# Side-chain requirements of a minibinder for a Helicobacter DUF1104 protein

A surface that mixes hydrocarbon with charge poses a double problem: a binder must cover the apolar groups without stripping water from charges it cannot pair. The site on the target, a DUF1104 domain-containing protein from Helicobacter, is of this kind, with aliphatic, aromatic, acidic and basic side chains spread over helices and an N-terminal loop. Every structure and outcome described here is computed, and none is measured.

Target sequence: MRVLILFCFVFCMQLWSNDLENTLKTLNLPIATQEALKSAMAEYYTEKLIYQQNSDRIRNRLLQDLKNDVKVDLGEYEQAFKEVSEEYIQARIAFYCAVAKILDKTSMNELLEKILE

Starting minibinder, 92 residues: SAIDEVLAKAIQIVREKDSPELIPEAIQQVTDLFDEFFEEHGMNKKQILAALEEMIKKVEELLKQAKTEKDKDILRILRAITKFVKTFYKFQ

Structure prediction before any mutation:
């Protein structure tokens, strides 16, 4: 578990990095603001990695059941996917809210200007 | 209690590894800590899921008592990791 989890997380973080997170790193921010963003990003990255791992595990179990010709309760699998997706959506919105609370208006304007370029 | 003791160790791991680049290591170390705890107590799947539910409830209680944003951030990360471990065992 240790080695496989570590490699999978590193690969997934690289694939799931987005323009917002990269753009935040380009801002010239005060140190206190950088530390607050670091904590918020850590929380968001945790939820992002967890979403991917949970989704993959649910998918793999479903495919295994379907391969074995077991009568599959698709409703249970649908509900499981919905639950992990809702947690990730909530975490993503919480991160955007945290960024908006941490950045002052000048830095937020700079961020939005860079994203819209 | 034994659960309180393992959670205290998990909190310290997350506190030491609370940056984005360290999160994969934090997840792995907390997961390893919980797996060792479950093995030491000879828990089956049903017992493991029950222990993880109790851990989640205890972390949520600690979140209500937390006084700093740093402590809240750490506890939210730990709650997320603990929920991940629960899902892992549920679909094992």

Each variant carries one binder mutation and is compared with the baseline, the best design up to that point.

## 1. Ile23 to Glu

Ile23, on binder helix 2, rests against target Ala42 and Thr46. When it becomes Glu, the predicted change in binding is a decrease. The variant has no reliable placement on the target, probably because a carboxylate is costly to bury and cannot replace the aliphatic contact.

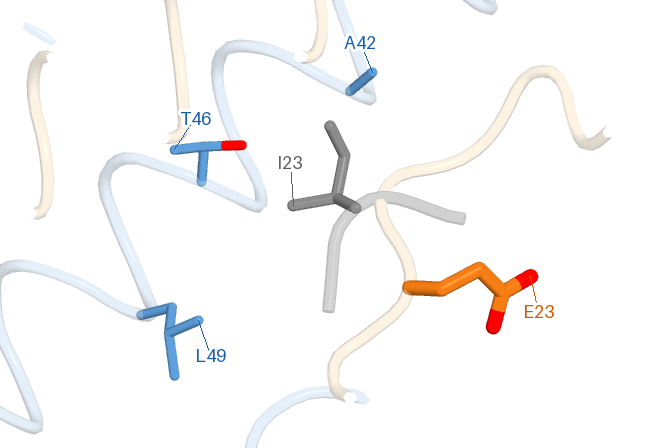
Ile23 to Glu beside target Ala42, Thr46 and Leu49, with the old side chain gray, the new one orange and target residues blue. Here and below, any dashes link polar atoms that lie close in one sampled model; a bond that most other predictions lack is treated as absent in the text.

## 2. Ile23 to Trp

Ile23 to Trp puts a large aromatic ring at the same contact with target Ala42 and Thr46. Built from the baseline, this variant is the weaker predicted binder. Its bound position is uncertain, which suggests that hydrophobicity is not enough and that shape also matters here.

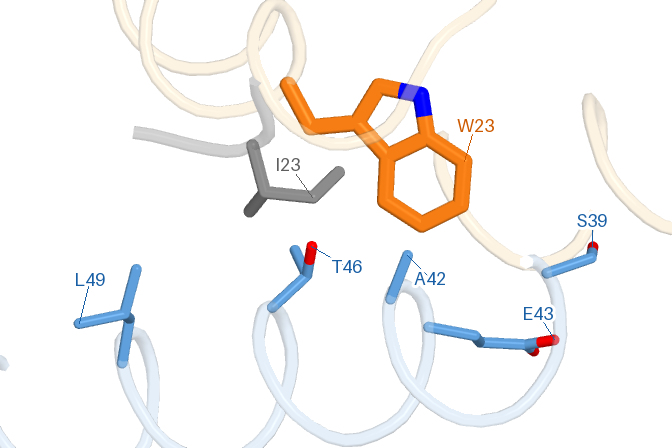
Ile23 to Trp among target Ser39, Ala42, Glu43, Thr46 and Leu49.

## 3. Gln28 to Glu

Gln28, on binder helix 2, lies against target Arg2 and Leu6. As a variant of the baseline, Gln28 to Glu is expected to bind about equally well and is not kept. The glutamate finds no lasting partner, and binder Thr31 and Phe88 lose touch with target Met1, so these contacts appear to contribute little.

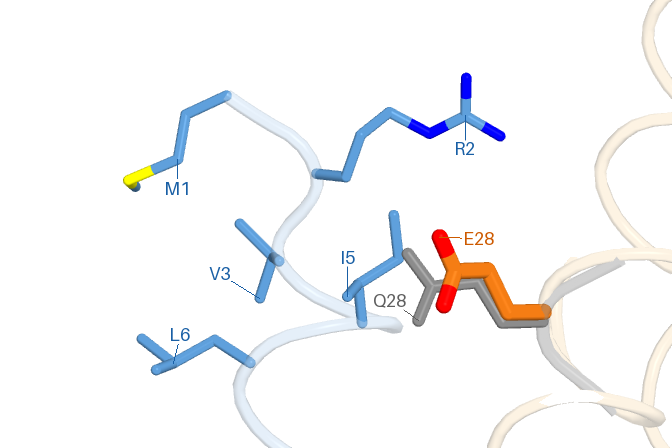
Gln28 to Glu near target Met1, Arg2, Val3, Ile5 and Leu6.

## 4. Arg76 to Glu

Arg76, on binder helix 4, forms a salt bridge with target Glu43, and mutation to Glu reverses its charge. Predicted binding is essentially unchanged, and the baseline stands. Glu76 still touches target Glu43, while the contacts with target Met1 again disappear. The bridge may be worth little because water screens it.

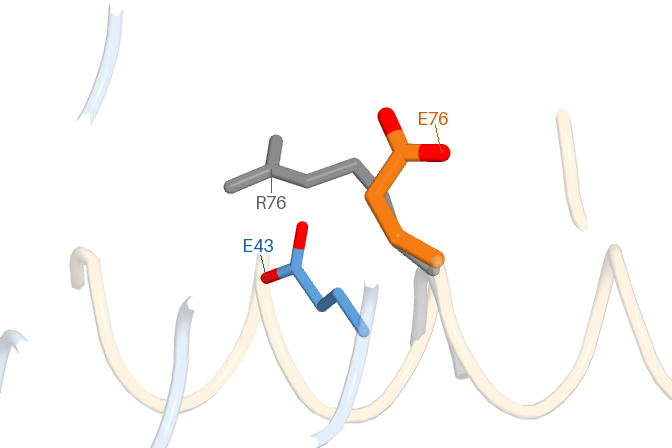
Arg76 to Glu beside target Glu43.

## 5. Ile23 to Ser

Ile23 to Ser places a small polar group where the binder meets target Ala42 and Thr46. The variant is modelled as a weaker binder than the baseline, with no well-defined complex. Since charged, bulky and small replacements all lose ground, the position seems to need an apolar side chain of about isoleucine's size.

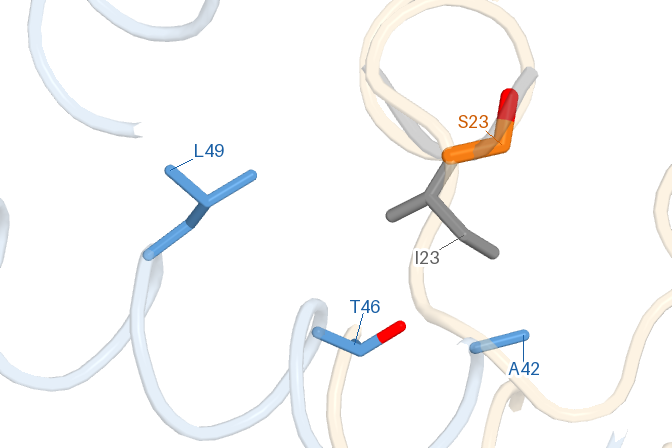
Ile23 to Ser, laid onto the earlier design's pose, with target Ala42, Thr46 and Leu49.

## 6. Gln92 to Trp

The binder's C-terminal Gln92 makes a backbone hydrogen bond to target Arg61. With Trp here, the variant is predicted to be about as effective as the baseline and is set aside. Trp92 leans on target Arg57 instead, binder Ile27 reaches target Leu49, and binder Phe88 leaves target Met1. Gains and losses may cancel.

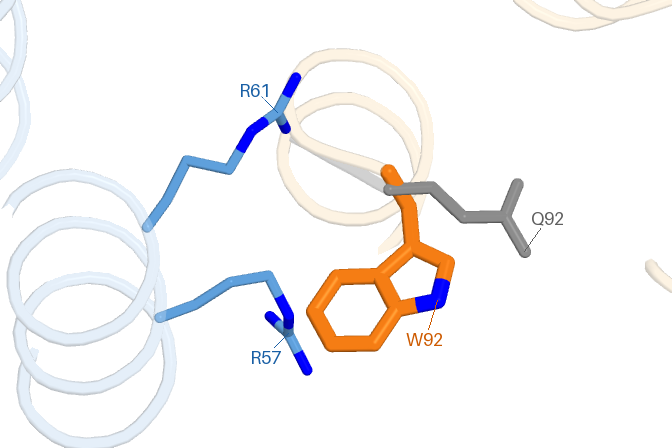
Gln92 to Trp with target Arg57 and Arg61.

## 7. Ala80 to Leu

Ala80, on binder helix 4, only grazes target Thr46, Glu47 and Ile50. Mutation to Leu brings a decrease in computed binding, and the binder cannot be placed with confidence. A light contact need not imply an empty pocket: the methyl group may be what lets the helices approach closely.

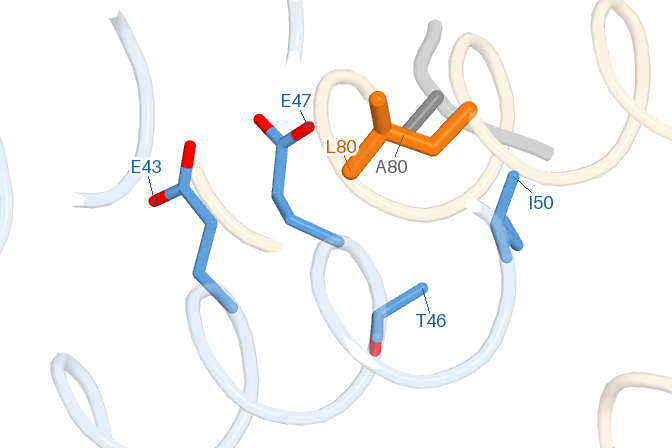
Ala80 to Leu facing target Glu43, Thr46, Glu47 and Ile50.

## 8. Ile27 to Tyr

Ile27, on binder helix 2, sits against target Phe9. The Tyr variant built from the baseline is the weaker binder in prediction. No dependable arrangement emerges, perhaps because the long, rigid phenol fits poorly where a compact, wholly apolar side chain sat.

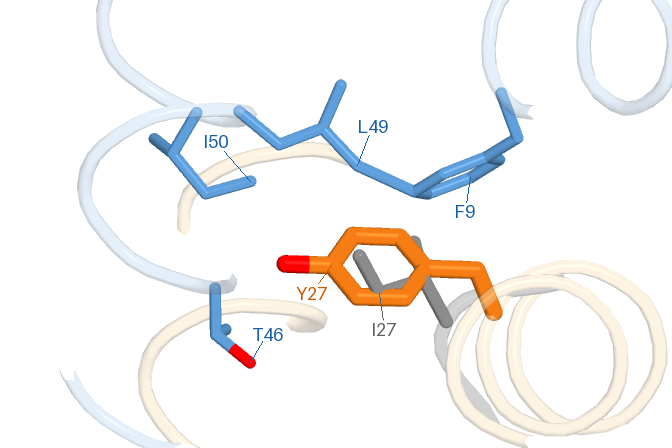
Ile27 to Tyr near target Phe9, Thr46, Leu49 and Ile50.

## 9. Ala80 to Trp

Ala80 to Trp introduces the largest side chain where the binder skims target Thr46, Glu47 and Ile50. This variant of the baseline is expected to bind more weakly, and its docking is unresolved. Together with the leucine result, this points to a lack of room at position 80.

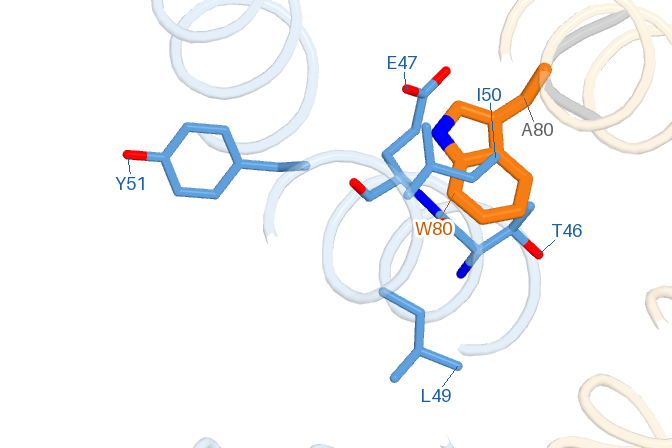
Ala80 to Trp, laid onto the earlier design's pose, with target Thr46, Glu47, Leu49, Ile50 and Tyr51.

## 10. Leu22 to Lys

Leu22, on binder helix 2, has no persistent contact with the target. Mutation to Lys gives no appreciable change in predicted binding and is not retained. The lysine also lacks a partner, which probably explains the tolerance, and binder Thr31 and Phe88 again release target Met1 at no evident cost.

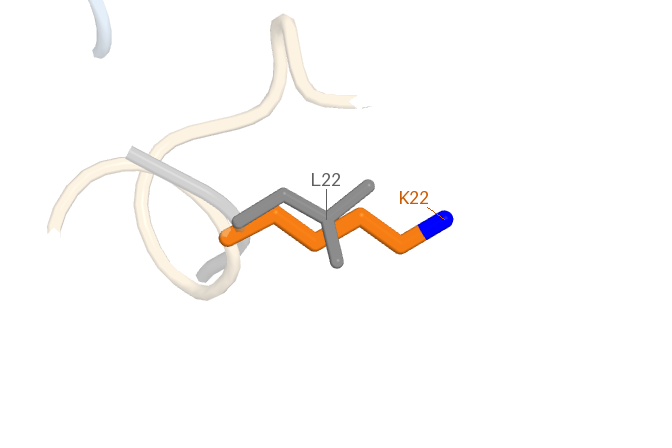
Leu22 to Lys, with no target residue close enough to be drawn.

## 11. Ser19 to Gly

Ser19, in the binder loop before helix 2, touches target Lys38. The Gly variant is modelled as neither stronger nor weaker, so the starting design remains the baseline. Gly19 only brushes target Lys38 and Ala42, and binder Thr31 loses target Met1. The serine side chain appears dispensable.

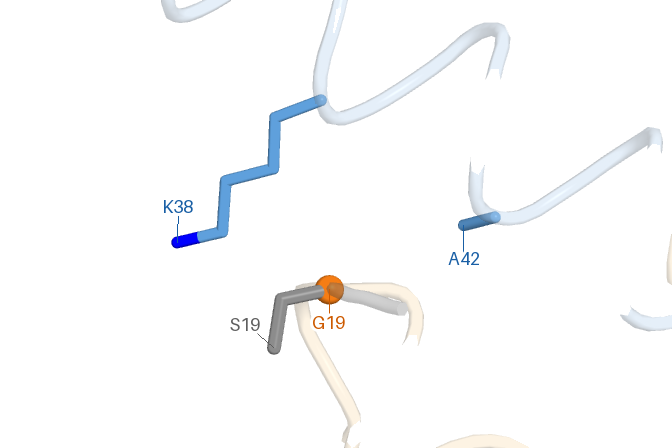
Ser19 to Gly beside target Lys38 and Ala42.

## 12. Phe88 to Ala

Phe88, on binder helix 4, lies against target Met1 and Arg57, and mutation to Ala removes its ring. The variant is predicted to be a stronger binder and becomes the baseline.

Ala88 keeps the contact with target Arg57, although both it and binder Thr31 are now clear of target Met1. Elsewhere, binder Ile27, Asp73 and Phe84 gain contacts with target Leu49, Glu43 and Asn54, respectively. Gains on both helices suggest that the ring was keeping the binder from seating fully.

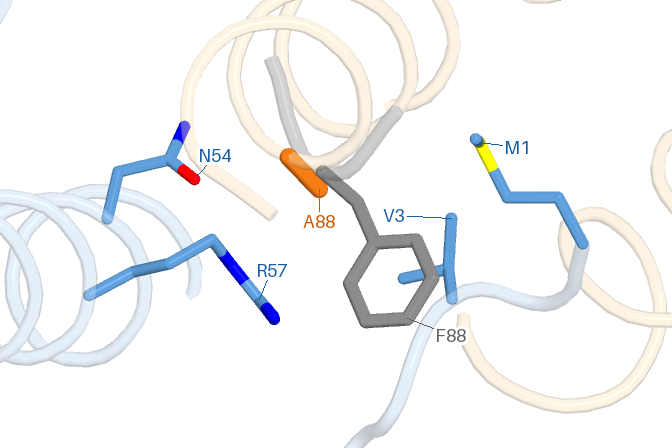
Phe88 to Ala among target Met1, Val3, Asn54 and Arg57.

## 13. Glu36 to Asp

Glu36, on binder helix 2, makes only glancing contact with target Arg2. Mutation to Asp keeps the charge and removes one methylene. The computed change in binding is an increase, and Asp36 joins Ala88 in the baseline.

Asp36 forms a salt bridge with target Arg2, as does binder Asp32, and binder Glu39 now lies against the same arginine. Binder Pro24 gains target Phe7, while binder Gln92 loses its backbone hydrogen bond to target Arg61. The shorter side chain plausibly holds its carboxylate where the arginine can settle into an acidic cluster.

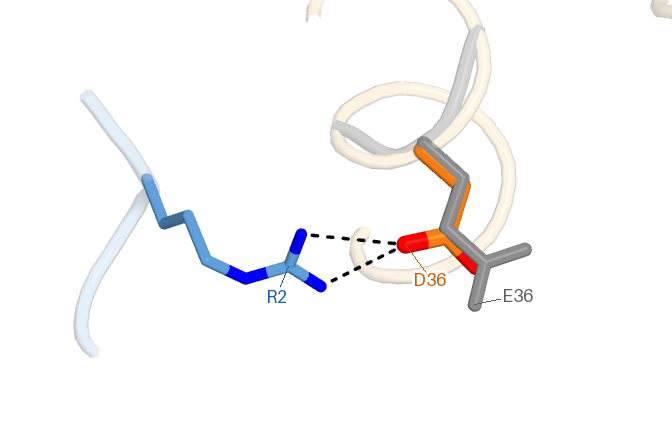
Glu36 to Asp beside target Arg2.

## 14. Phe84 to Leu

Phe84, on binder helix 4, contacts target Ile5, Ile50, Gln53 and Asn54, with a backbone hydrogen bond to the last. Built from the new baseline, the Leu variant is by far the weaker predicted binder and has no trustworthy bound position. Leucine is still apolar, but probably lacks the reach and flat face needed to span the target's loop and helix.

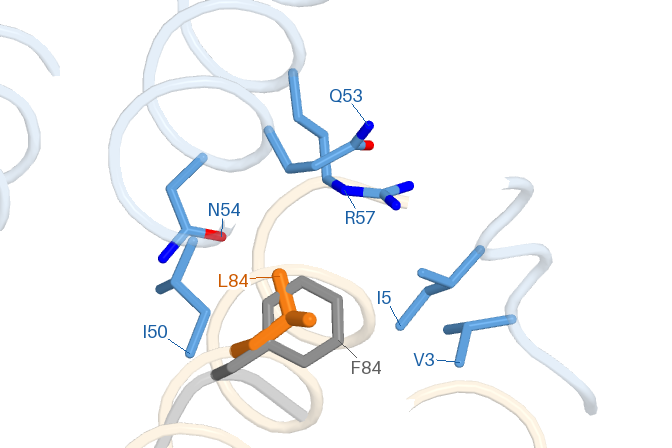
Phe84 to Leu among target Val3, Ile5, Ile50, Gln53, Asn54 and Arg57.

## 15. Ile77 to His

Ile77, on binder helix 4, covers target Ala42, Glu43 and Thr46. As a variant of the baseline, Ile77 to His is expected to bind much more weakly, and the complex is poorly defined. Binder Ile23 shares this patch, and a flat, polar imidazole likely disrupts the apolar cover that the two isoleucines provide.

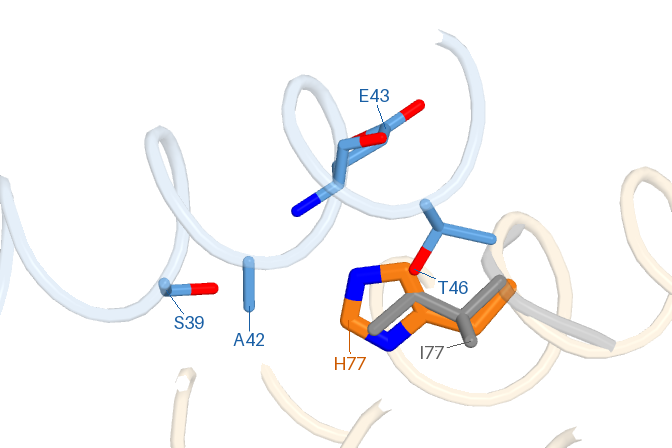
Ile77 to His facing target Ser39, Ala42, Glu43 and Thr46.

## 16. Phe91 to Ala

Phe91, at the end of binder helix 4, nestles against target Ile58, Tyr77 and Ala80, and its backbone hydrogen-bonds to target Arg61. Mutation to Ala causes a large decrease in predicted binding. The hydrogen bond survives, but the ring's contacts vanish and the binder shifts, separating its Pro24 from target Phe7 and its Thr31 from target Val3 and Ile5. Unlike the ring at position 88, this one appears to anchor the interface.

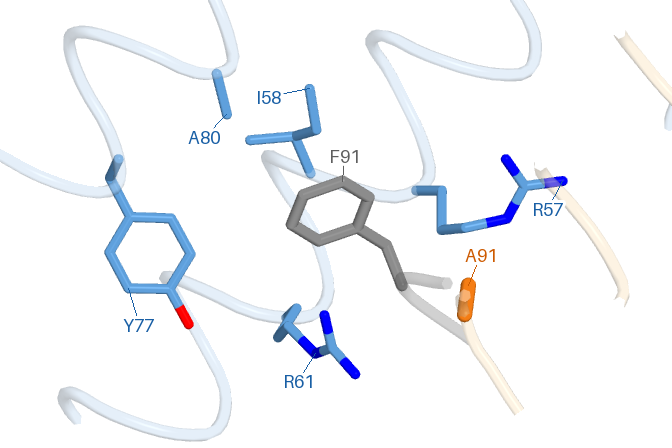
Phe91 to Ala with target Arg57, Ile58, Arg61, Tyr77 and Ala80.

## 17. Glu39 to Lys

Glu39, on binder helix 2, lies along target Arg2 and forms a salt bridge with it. The Lys variant is modelled as the weaker binder, and the baseline is unchanged. Lys39 makes no stable contact, and although binder Asp35 picks up a bridge to Arg2, binder Gln92 loses target Val3 and Leu4, and binder Phe91 loses its hydrogen bond to target Arg61. A positive charge in the acidic cluster may unsettle the target's N-terminal loop.

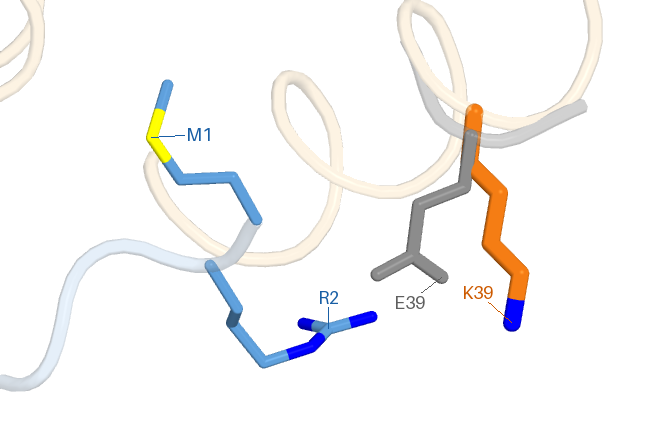
Glu39 to Lys near target Met1 and Arg2.

## 18. Asp73 to Ser

Asp73, on binder helix 4, hydrogen-bonds to target Ser39 and sits near the like charge of target Glu43. As a variant of the baseline, Asp73 to Ser is predicted to bind more strongly and is kept. Ser73 hydrogen-bonds to both target residues, so the likely gain is a repulsion exchanged for a favorable polar contact.

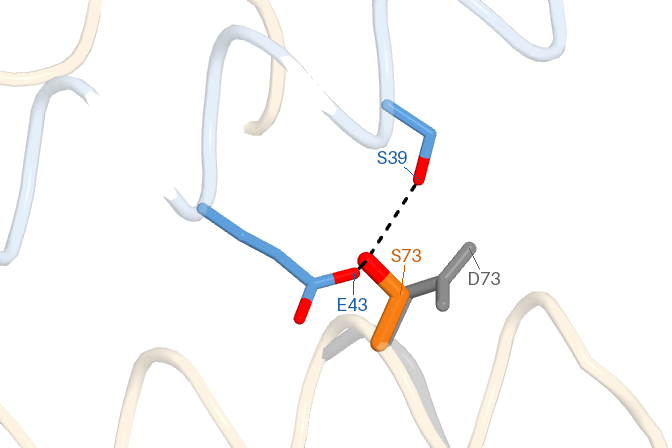
Asp73 to Ser beside target Ser39 and Glu43.

## The best design and what the target favors

The best design combines Phe88 to Ala, Glu36 to Asp and Asp73 to Ser. It is predicted to bind far better than the start, through a confidently modelled interface.

Final sequence: SAIDEVLAKAIQIVREKDSPELIPEAIQQVTDLFDDFFEEHGMNKKQILAALEEMIKKVEELLKQAKTEKDKSILRILRAITKFVKTAYKFQ

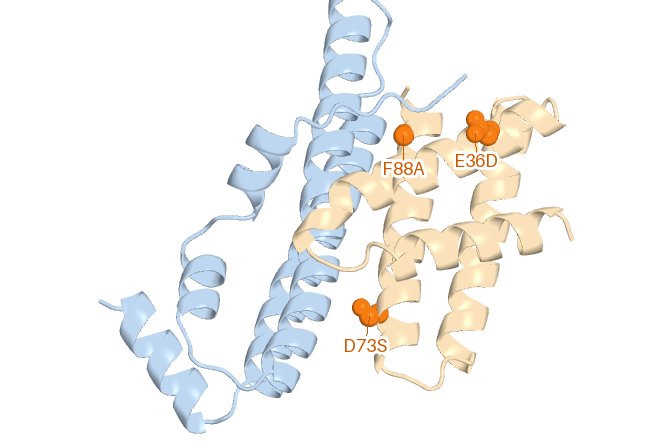
The whole final complex, with the target pale blue, the binder pale orange and the side chains that differ from the start as orange spheres.

The predictions favor a closely fitted apolar core. Binder positions 23 and 77 suit isoleucine over target Ala42 and Thr46, as does position 27 against target Phe7 and Leu49. Binder positions 84 and 91 favor phenylalanine, the first spanning target Ile5 and Ile50 and the second meeting target Ile58, Tyr77 and Ala80. At binder positions 80 and 88, alanine fares better than the bulkier residues compared with it.

Around this core, the predictions favor acids facing target Arg2, notably binder Asp36 and Glu39, and a small neutral hydrogen-bond donor at binder position 73. Binder positions 19, 22, 28, 76 and 92 tolerate the one mutation tried at each in the starting design. They count against polar or oversized replacements for the three isoleucines, trimming the rings at 84 or 91, bulk at 80 or 88, a positive charge at 39 and a negative charge at 73.